Target, the biotin carboxyl carrier protein of acetyl-CoA carboxylase from Fusobacteriaceae (possibly a single domain of it): MKIDIKTIKELSENIEKYGLEEITLESEGTKISLKKEVEKTIPTEIMVEPRVATKTSKKTTKTKAVETKEKNYNSIKSPMVGTYYGAASPDKDAFVKEGQIVEVGDILCIVEAMKLMNEVKADSRYRIVKSLLTDGRSVTKGCDLFLVEEV

Starting binder, a 70-residue minibinder: SSPAEREIIRLLKELARALKNAKNIREAKYAVRYTAFQIRRVVRRNGRRSRRIRRALRVLRAIEYYVLDN

Here is the predicted structure of the unmutated complex.
């Protein structure tokens, strides 16, 4: 059996149509997938993370820089390395939009790695100034996810 | 028909819609992983596993097998 978008969509139709009924059918000796007993070796899907060559040029140039006072926004940072998702699923709107006021505990995005899910939540009341990433982008620990201002 | 059972069923139906609308395998895998996370959180908070909850978990594991392990 091959897993592709078409197969996934057929599965989703079965779940949508037979949500509780499929559960019942499975308990009664199911005839959908379990009857088609699968003894094949499942090919291991190797997720090879490309070794991203980061810019390494580090300069310790002493510059007398005036700190820019344009909006001293705070940022919300990723708690771990992973993949950024701004919505709960592909058919839903983002958890937050630029300009939105969020409250303590509101989910802002998901950072997912392997089997770890991290719901990144607001720790204060903020206005979302800017959403910095798009779904599917890799992030590192401490990477900025949003620019915010306390309100 | 406990609140936990209703929430798990809702999450599975939302997963079905997400899988139908997924544009690529990455989106499908993410939807499955996040839905699994949410369902297992509901089960942990509920403490007890009714027969319907056990069946829903079996459905979830089958979906995980098809989408994540292949």
């Amino acid at each position: 059996m091959k897993i592709d978008i078409k197969t996934i969509k057929e599965l989703s139709e079965n779940i949508e149509k037979y949500g509780l009924e499929e559960i019942t059918l499975e308990s009664e000796g199911t005839k959908i997938s379990l009857k088609k007993e699968v003894e094949k070796t499942i090919p291991t899907e190797i997720m090879v993370e490309p070794r991203v060559a980061t810019k390494t040029s580090k300069k310790t140039t002493k510059t007398k820089a005036v700190e820019t006072k344009e909006k001293n926004y705070n940022s919300i940072k990723s708690p771990m390395v992973g993949t950024y998702y701004g919505a709960a699923s592909p058919d839903k709107d983002a958890f937050v939009k630029e300009g939105q006021i969020v409250e303590v505990g509101d989910i802002l995005c998901i950072v997912e790695a392997m089997k770890l899910m991290n719901e990144v939540k607001a720790d204060s009341r903020y206005r979302i100034v800017k959403s910095l990433l798009t779904d599917g982008r890799s992030v590192t620990k401490g990477c900025d996810l949003f620019l915010v201002e306390e309100v | 028909s406990s609140p936990a059972e209703r929430e798990i069923i809702r999450l599975l139906k939302e997963l079905a819609r997400a899988l139908k609308n997924a544009k690529n395998i990455r989106e499908a895998k993410y939807a499955v992983r996040y839905t699994a996370f949410q369902i297992r959180r509901v089960v942990r908070r509920n403490g007890r596993r009714s027969r319907r909850i056990r069946r829903a978990l079996r459905v979830l594991r089958a979906i995980e097998y098809y989408v994540l392990d292949n």

The site had two parts. One was the target's largely helical N-terminal region, including I3, I8, S12, I15, E16 and L20, which met the binder mainly through binder helices 1 and 3. The other was a surface of strands and loops, including Y85, the stretch from A87 to K92, I110, E112, M117 and E119, which faced binder helix 2 and part of helix 1.

All structures and binding effects described here were computed, and none was measured. Each step mutated the template, meaning the best design up to that point, and was judged against it.

Step 1 paired A16->E with R17->N, and the predicted affinity was severely compromised. In the template, binder A16 sat against target S12, I15 and E16, with a backbone hydrogen bond to S12, while binder R17 formed a salt bridge with target D91. The variant could not be placed reliably on the target. A glutamate next to target E16 may have been repelled, and asparagine could not keep the salt bridge, but the two effects were not separable. Both mutations were dropped.

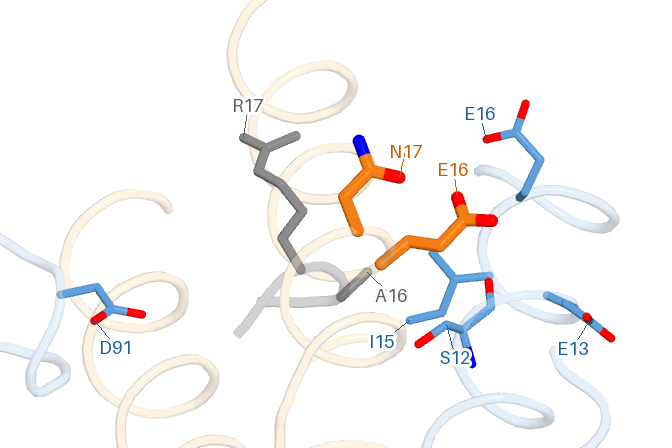
A16->E and R17->N near target S12, I15, E16 and D91, with old side chains in gray, new ones in orange and target residues in blue. Dashes in these pictures mark polar contacts in a single prediction; the text follows the consensus of the predictions, so the two can differ.

In step 2, E27->Q was predicted to make the binder more potent. This helix 2 residue rested against target P90 both before and after, so the contacts did not explain the gain. Glutamine keeps the size of glutamate without its charge, which may have suited a loop that also carries target D91. Q27 entered the template.

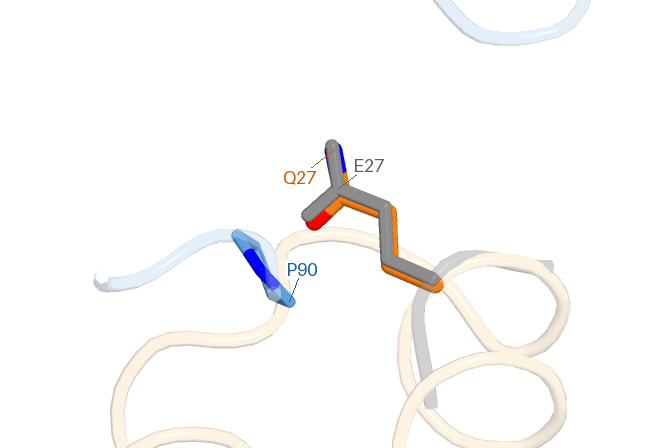
E27->Q beside target P90.

Step 3 tried Y30->W, and the binder was expected to bind about as well as before. In helix 2, Y30 had touched target Y85, A88, I110 and M117 and hydrogen-bonded to the backbone of A87. Tryptophan kept Y85 and the hydrogen bond, but traded the other side-chain contacts for target A87, S89, P90 and D135. As the binder repositioned, its R33 reached target K115 and its A18 left target P90, among other changes. Gains and losses apparently cancelled, and the template kept Y30.

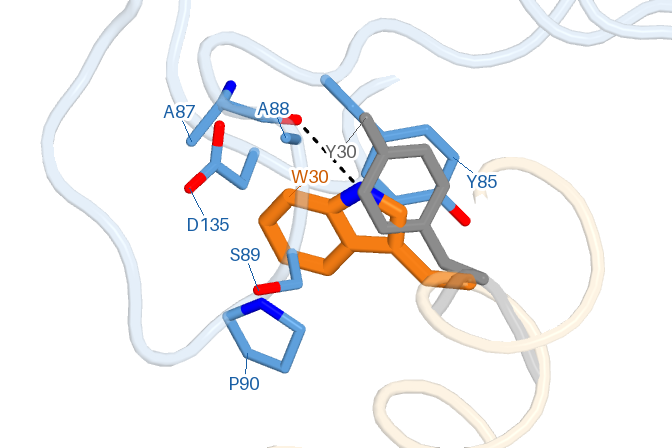
Y30->W with target Y85, A87 to P90 and D135, the old binder overlaid on the new pose.

For F37->M in step 4, the modelled affinity was compromised. Binder F37, further along helix 2, had covered target M117 and E119, whereas methionine reached only E119. Binder Y30 also lost target A88, and binder A18 lost target P90. With tyrosine at position 30, the slimmer side chain seemed unable to fill the space left by the ring. It was not adopted at this step.

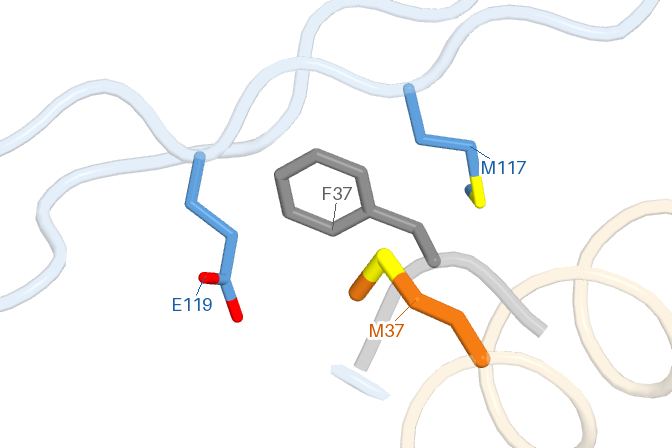
F37->M beside target M117 and E119.

Step 5, K13->R, left the binder about equally potent in the prediction. Neither side chain held a lasting contact with the target from this helix 1 position, and the charge was conserved. Nearby contacts shuffled, with binder L19 replacing binder A16 against target S12, to no evident effect. K13 stayed.

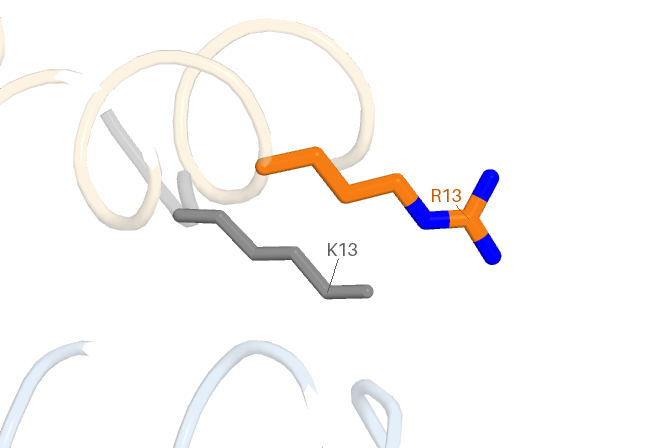
K13->R, with no target residue near enough to be drawn.

Step 6 introduced A18->L, and the binder was expected to bind far worse. Alanine in helix 1 had lain against target P90, and with leucine no dependable complex emerged. The likely reading was that a branched, larger side chain had no room beside that loop. A18 was retained.

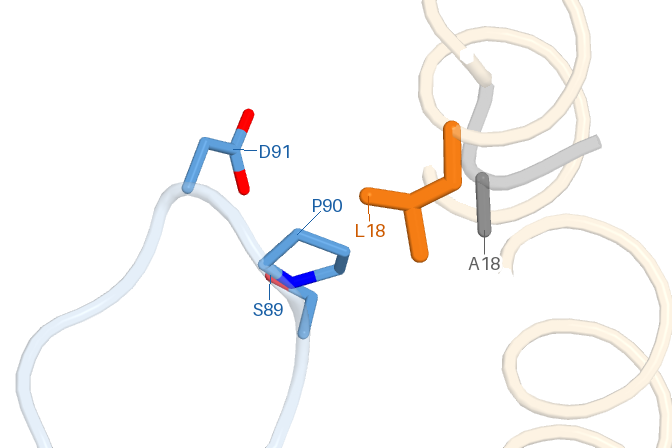
A18->L beside target S89, P90 and D91.

With F37->L in step 7, predicted affinity fell. Leucine made no persistent target contact where phenylalanine had covered target M117 and E119. The binder also moved, and its L19 lost target L11. Together with step 4, this suggested that hydrophobicity alone was insufficient at position 37 and that the side chain needed to reach across to the target. The template was unchanged.

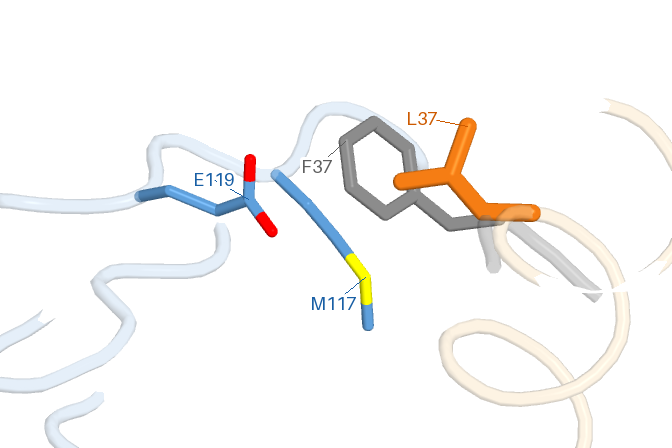
F37->L with target M117 and E119.

Step 8 combined Y30->W and F37->M, and the pair was predicted to make the binder more potent. On this same template, the first alone had been neutral and the second harmful. Together, in an adjusted pose, binder W30 kept the contacts seen in step 3, including the hydrogen bond to the target A87 backbone, and also reached target A88 and M117. Binder M37 now touched both target M117 and E119. Binder R33 gained target K115, while binder L12, A18 and V59 lost contacts.

Positions 30 and 37 lie two turns apart on the same helical face, and a flexible methionine may have allowed the larger tryptophan to settle fully. The benefit belonged to the combination, and both mutations joined the template.

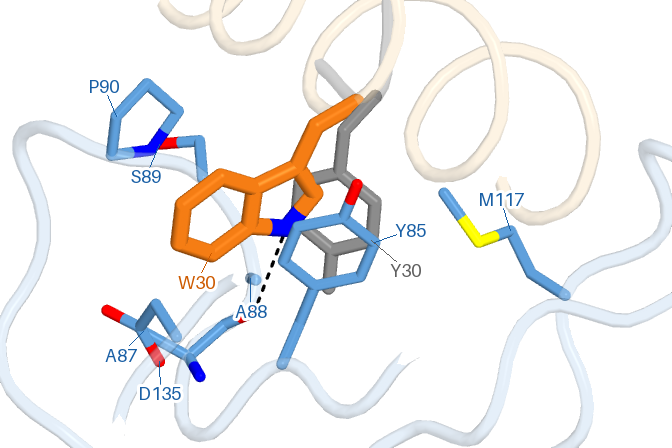
Y30->W with target Y85, A87 to P90, M117 and D135, the old binder overlaid on the new pose.

Step 9 made Y34->L and Y66->F, and the binder was expected to bind much worse. Binder Y34, central in helix 2, had nestled among target A88, F95, I110, M117 and E119 and hydrogen-bonded to E119. Binder Y66, in helix 3, had touched target M1 and L11. The variant had no trustworthy placement. Losing both ring and hydroxyl at position 34 seemed the likelier cause, though neither mutation was tested alone. Both were discarded.

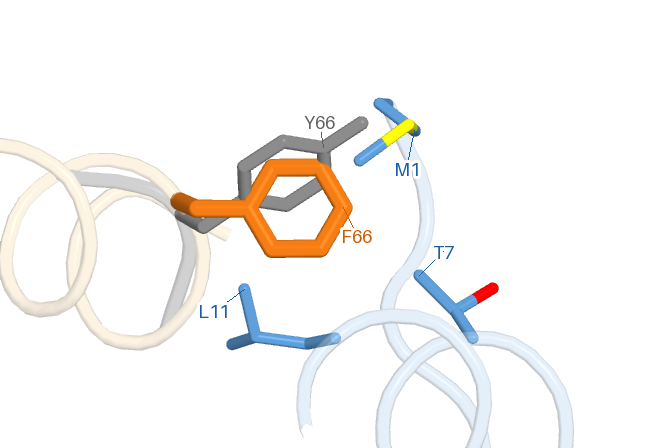
Y66->F with target M1, T7 and L11, the variant overlaid on the earlier design's pose.

For E14->L with Q27->F in step 10, computed affinity was heavily compromised. Binder E14 in helix 1 had formed a salt bridge with target K92, and binder Q27 had rested on target P90. No reliable binding mode was found after the change. Leucine removed a charge pair and phenylalanine may have crowded the proline loop, so either or both could have been responsible. Neither was kept.

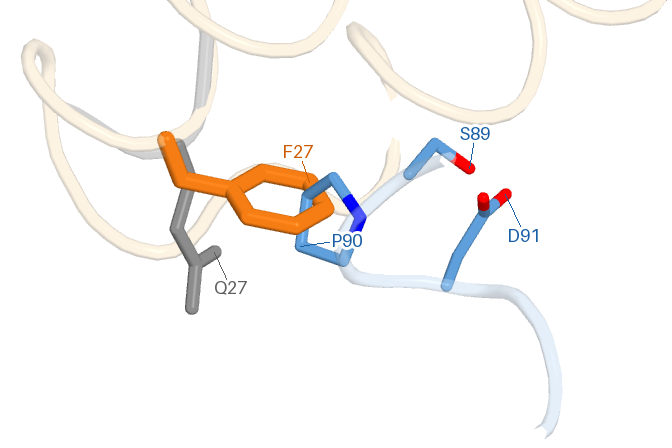
Q27->F with target S89, P90 and D91, the variant overlaid on the earlier design's pose.

In step 11, A28->E was predicted to raise the binder's potency. Alanine in helix 2 had touched target I8, while glutamate held no stable target contact. The binder settled differently, bringing its R26 against target Y85 and G136, while binder A16 left target I15 and binder I25 left target I3. The gain was therefore probably indirect, with a charged residue near the hydrophobic I8 perhaps tipping helix 2 toward the strand surface. E28 entered the template.

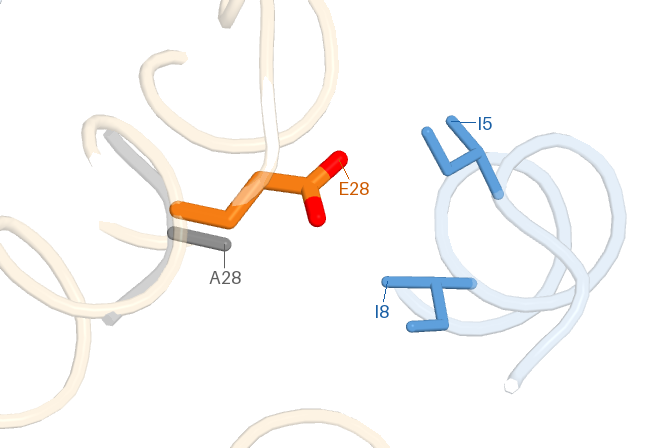
A28->E near target I5 and I8.

Step 12 tested E14->M, and the binder was expected to bind worse. Methionine still lay along target K92 but could not form the salt bridge. The binder moved, and its R26 lost target Y85 and G136. There were apparent compensations, including a salt bridge from binder R17 to target E16 and the separation of binder R10 from the like-charged target K92, but they were not enough. This pointed to a role for the negative charge at position 14, and E14 stayed.

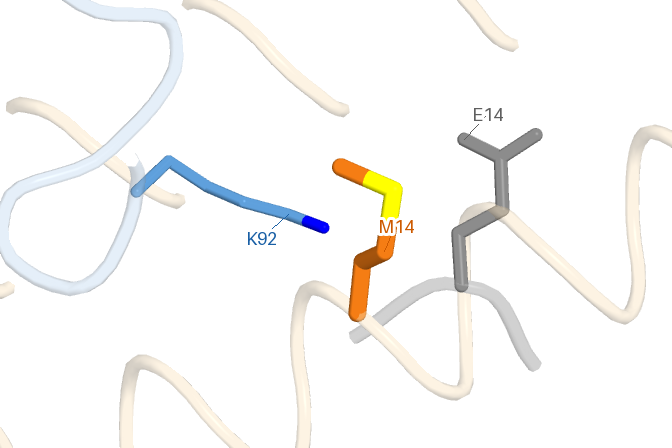
E14->M beside target K92.

After E14->K and R17->K in step 13, predicted affinity dropped sharply. Binder E14 had been paired with target K92, whereas binder R17 by now only grazed target D91. The variant could not be positioned with any certainty. Turning an attraction to K92 into a repulsion would fit step 12, although a contribution from position 17 could not be excluded. Both mutations were set aside.

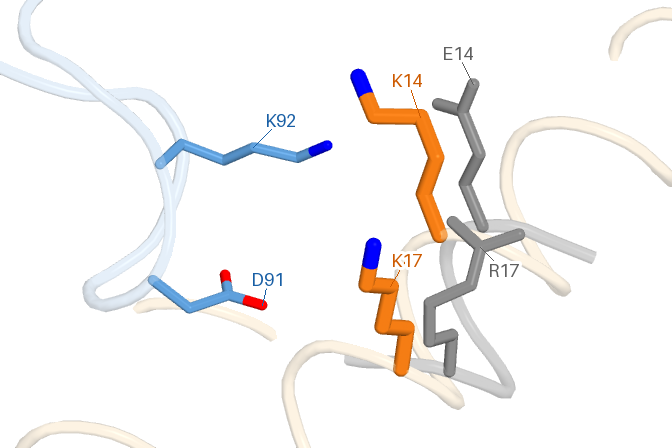
E14->K and R17->K near target D91 and K92.

Step 14, R55->N, left the modelled potency essentially the same. Arginine in helix 3 had only brushed target E22, and asparagine had no regular partner on the target. The pose changed, but there seemed to have been little to lose here. The template kept R55.

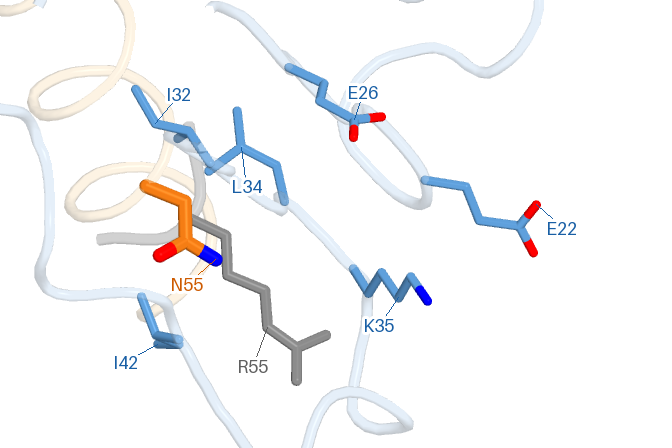
R55->N with target residues including E22, E26, I32 and K35.

Step 15 introduced A22->W, and the binder was expected to bind far worse. Position 22 lies in the loop between binder helices 1 and 2, and neither residue made a sustained target contact. The binder was displaced, and its R26 lost target Y85 and G136, as in step 12. Direct contacts did not account for so large a drop, but the bulky ring may have disturbed the turn that positions helix 2. A22 was retained.

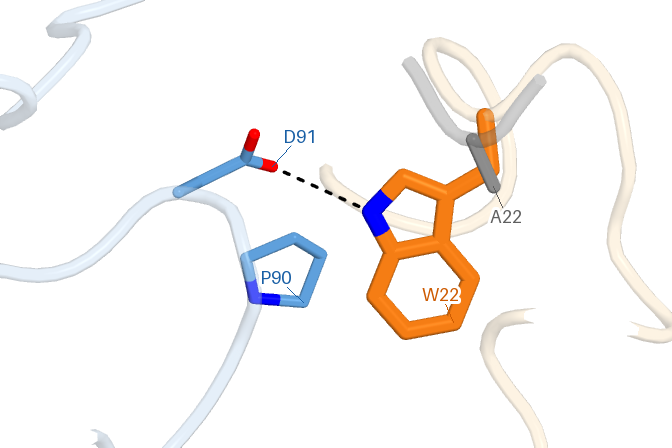
A22->W with target P90 and D91, the old binder overlaid on the new pose.

For Y66->R in step 16, predicted affinity was largely unaltered. Binder Y66 had leaned on target I3. In a somewhat different pose, arginine hydrogen-bonded to the backbone of target I3 and touched target I5. The end of helix 3 thus appeared not to need an aromatic ring, which strengthened the suspicion that Y34->L had done the damage in step 9. Y66 remained.

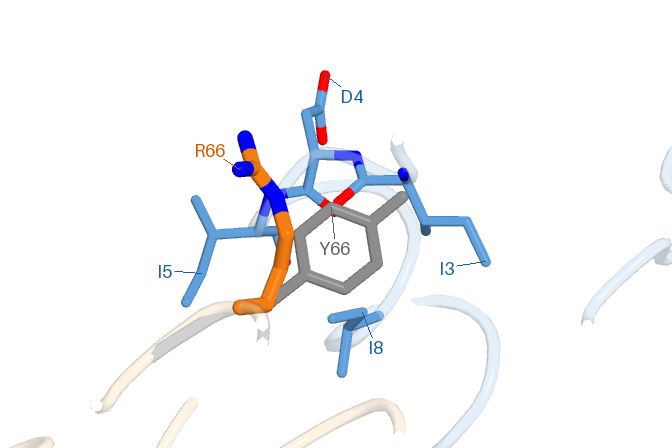
Y66->R with target I3, D4, I5 and I8, the old binder overlaid on the new pose.

In step 17, R41->Q was predicted to make the binder less potent. Binder R41 in helix 2 had formed a salt bridge with target E119. The shorter, neutral glutamine found no lasting partner, and the binder changed position. Charge and reach both plausibly mattered, since the same target glutamate also met binder Y34 and M37. R41 was kept.

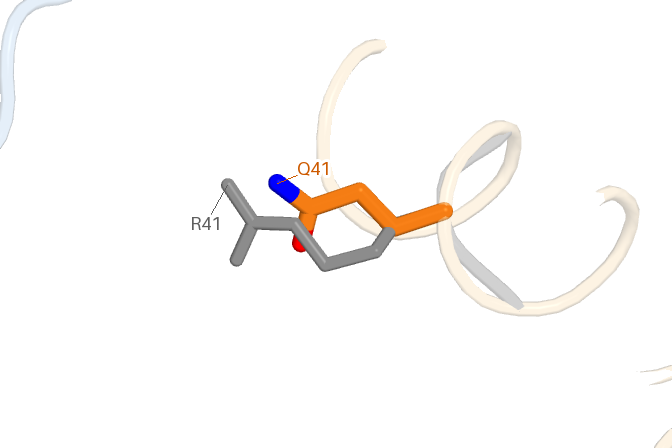
R41->Q, with the old binder overlaid on the new pose and no target residue near enough to be drawn.

Step 18 made A16->S, and the binder was expected to bind much as before. Alanine had sat against target S12, while serine, after some movement of the binder, only skimmed target K9 and S12. A small polar residue was apparently tolerated. That was compatible with glutamate having been too large or too acidic in step 1, without proving it. A16 stayed.

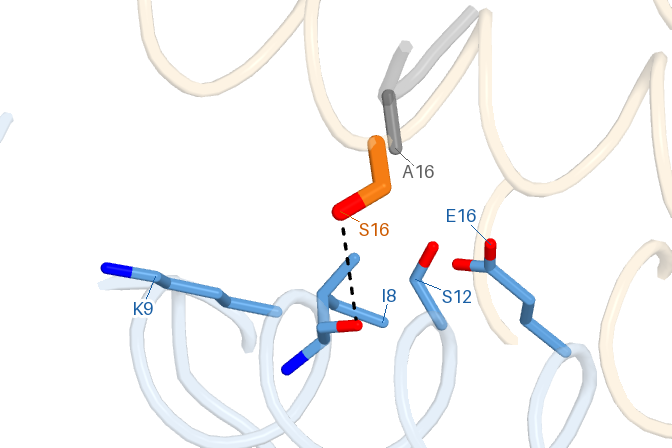
A16->S near target I8, K9, S12 and E16.

With I9->L in step 19, computed affinity was about the same. Isoleucine in helix 1 had made only glancing contact with target G19 and L20. Leucine lay more firmly against target G19 and I23 in a changed pose, but the added hydrophobic contact at this edge brought no clear benefit. The template kept I9.

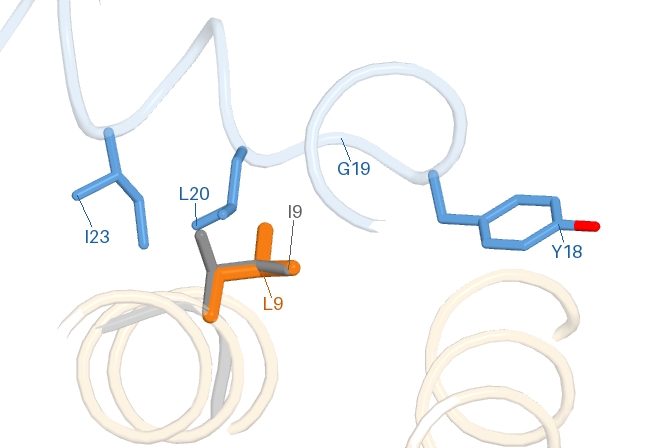
I9->L with target Y18, G19, L20 and I23, the old binder overlaid on the new pose.

The best design overall was the one from step 11, carrying E27->Q, A28->E, Y30->W and F37->M. It was predicted to bind far better than the starting binder, and its interface was modelled with confidence.

Final binder: SSPAEREIIRLLKELARALKNAKNIRQEKWAVRYTAMQIRRVVRRNGRRSRRIRRALRVLRAIEYYVLDN

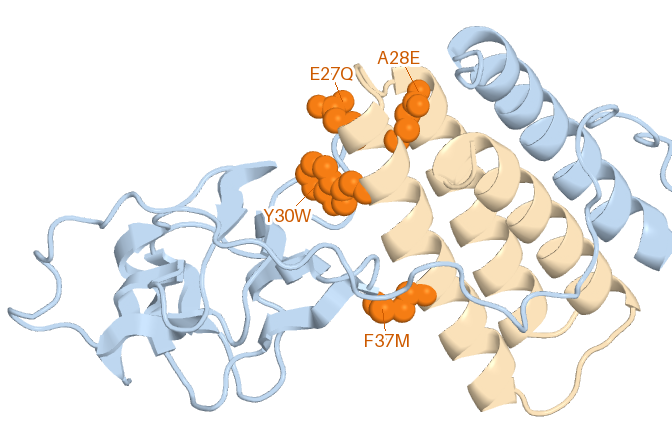
The final complex, with the target in pale blue, the binder in pale orange and the side chains that differ from the start as orange spheres.

The predictions favored a binder whose helix 2 carried the interface across the target's strand-and-loop surface. At binder position 30, they favored a large aromatic that could hydrogen-bond to the backbone of target A87 and span Y85 to P90. Tryptophan paid off only with methionine at 37 covering target M117 and E119, while tyrosine at 30 did better with phenylalanine there. Binder Y34 filled the hydrophobic patch of target A88, F95, I110 and M117 and hydrogen-bonded to E119, though its importance was inferred from a double mutant.

Around this core, the models favored complementary charges, with an acid at binder 14 for target K92 and an arginine at binder 41 for target E119. Binder R33 paired with target E112 but was never varied. Neutral glutamine was preferred to glutamate at binder 27, beside target P90, and glutamate to alanine at 28, in a pose that put binder R26 against target Y85 and G136. Binder positions 9, 13, 16, 55 and 66 each accepted a substitution with little predicted effect. The predictions argued against bulk at binder 18 or 22, leucine at 37, and removing the charge at 14 or 41.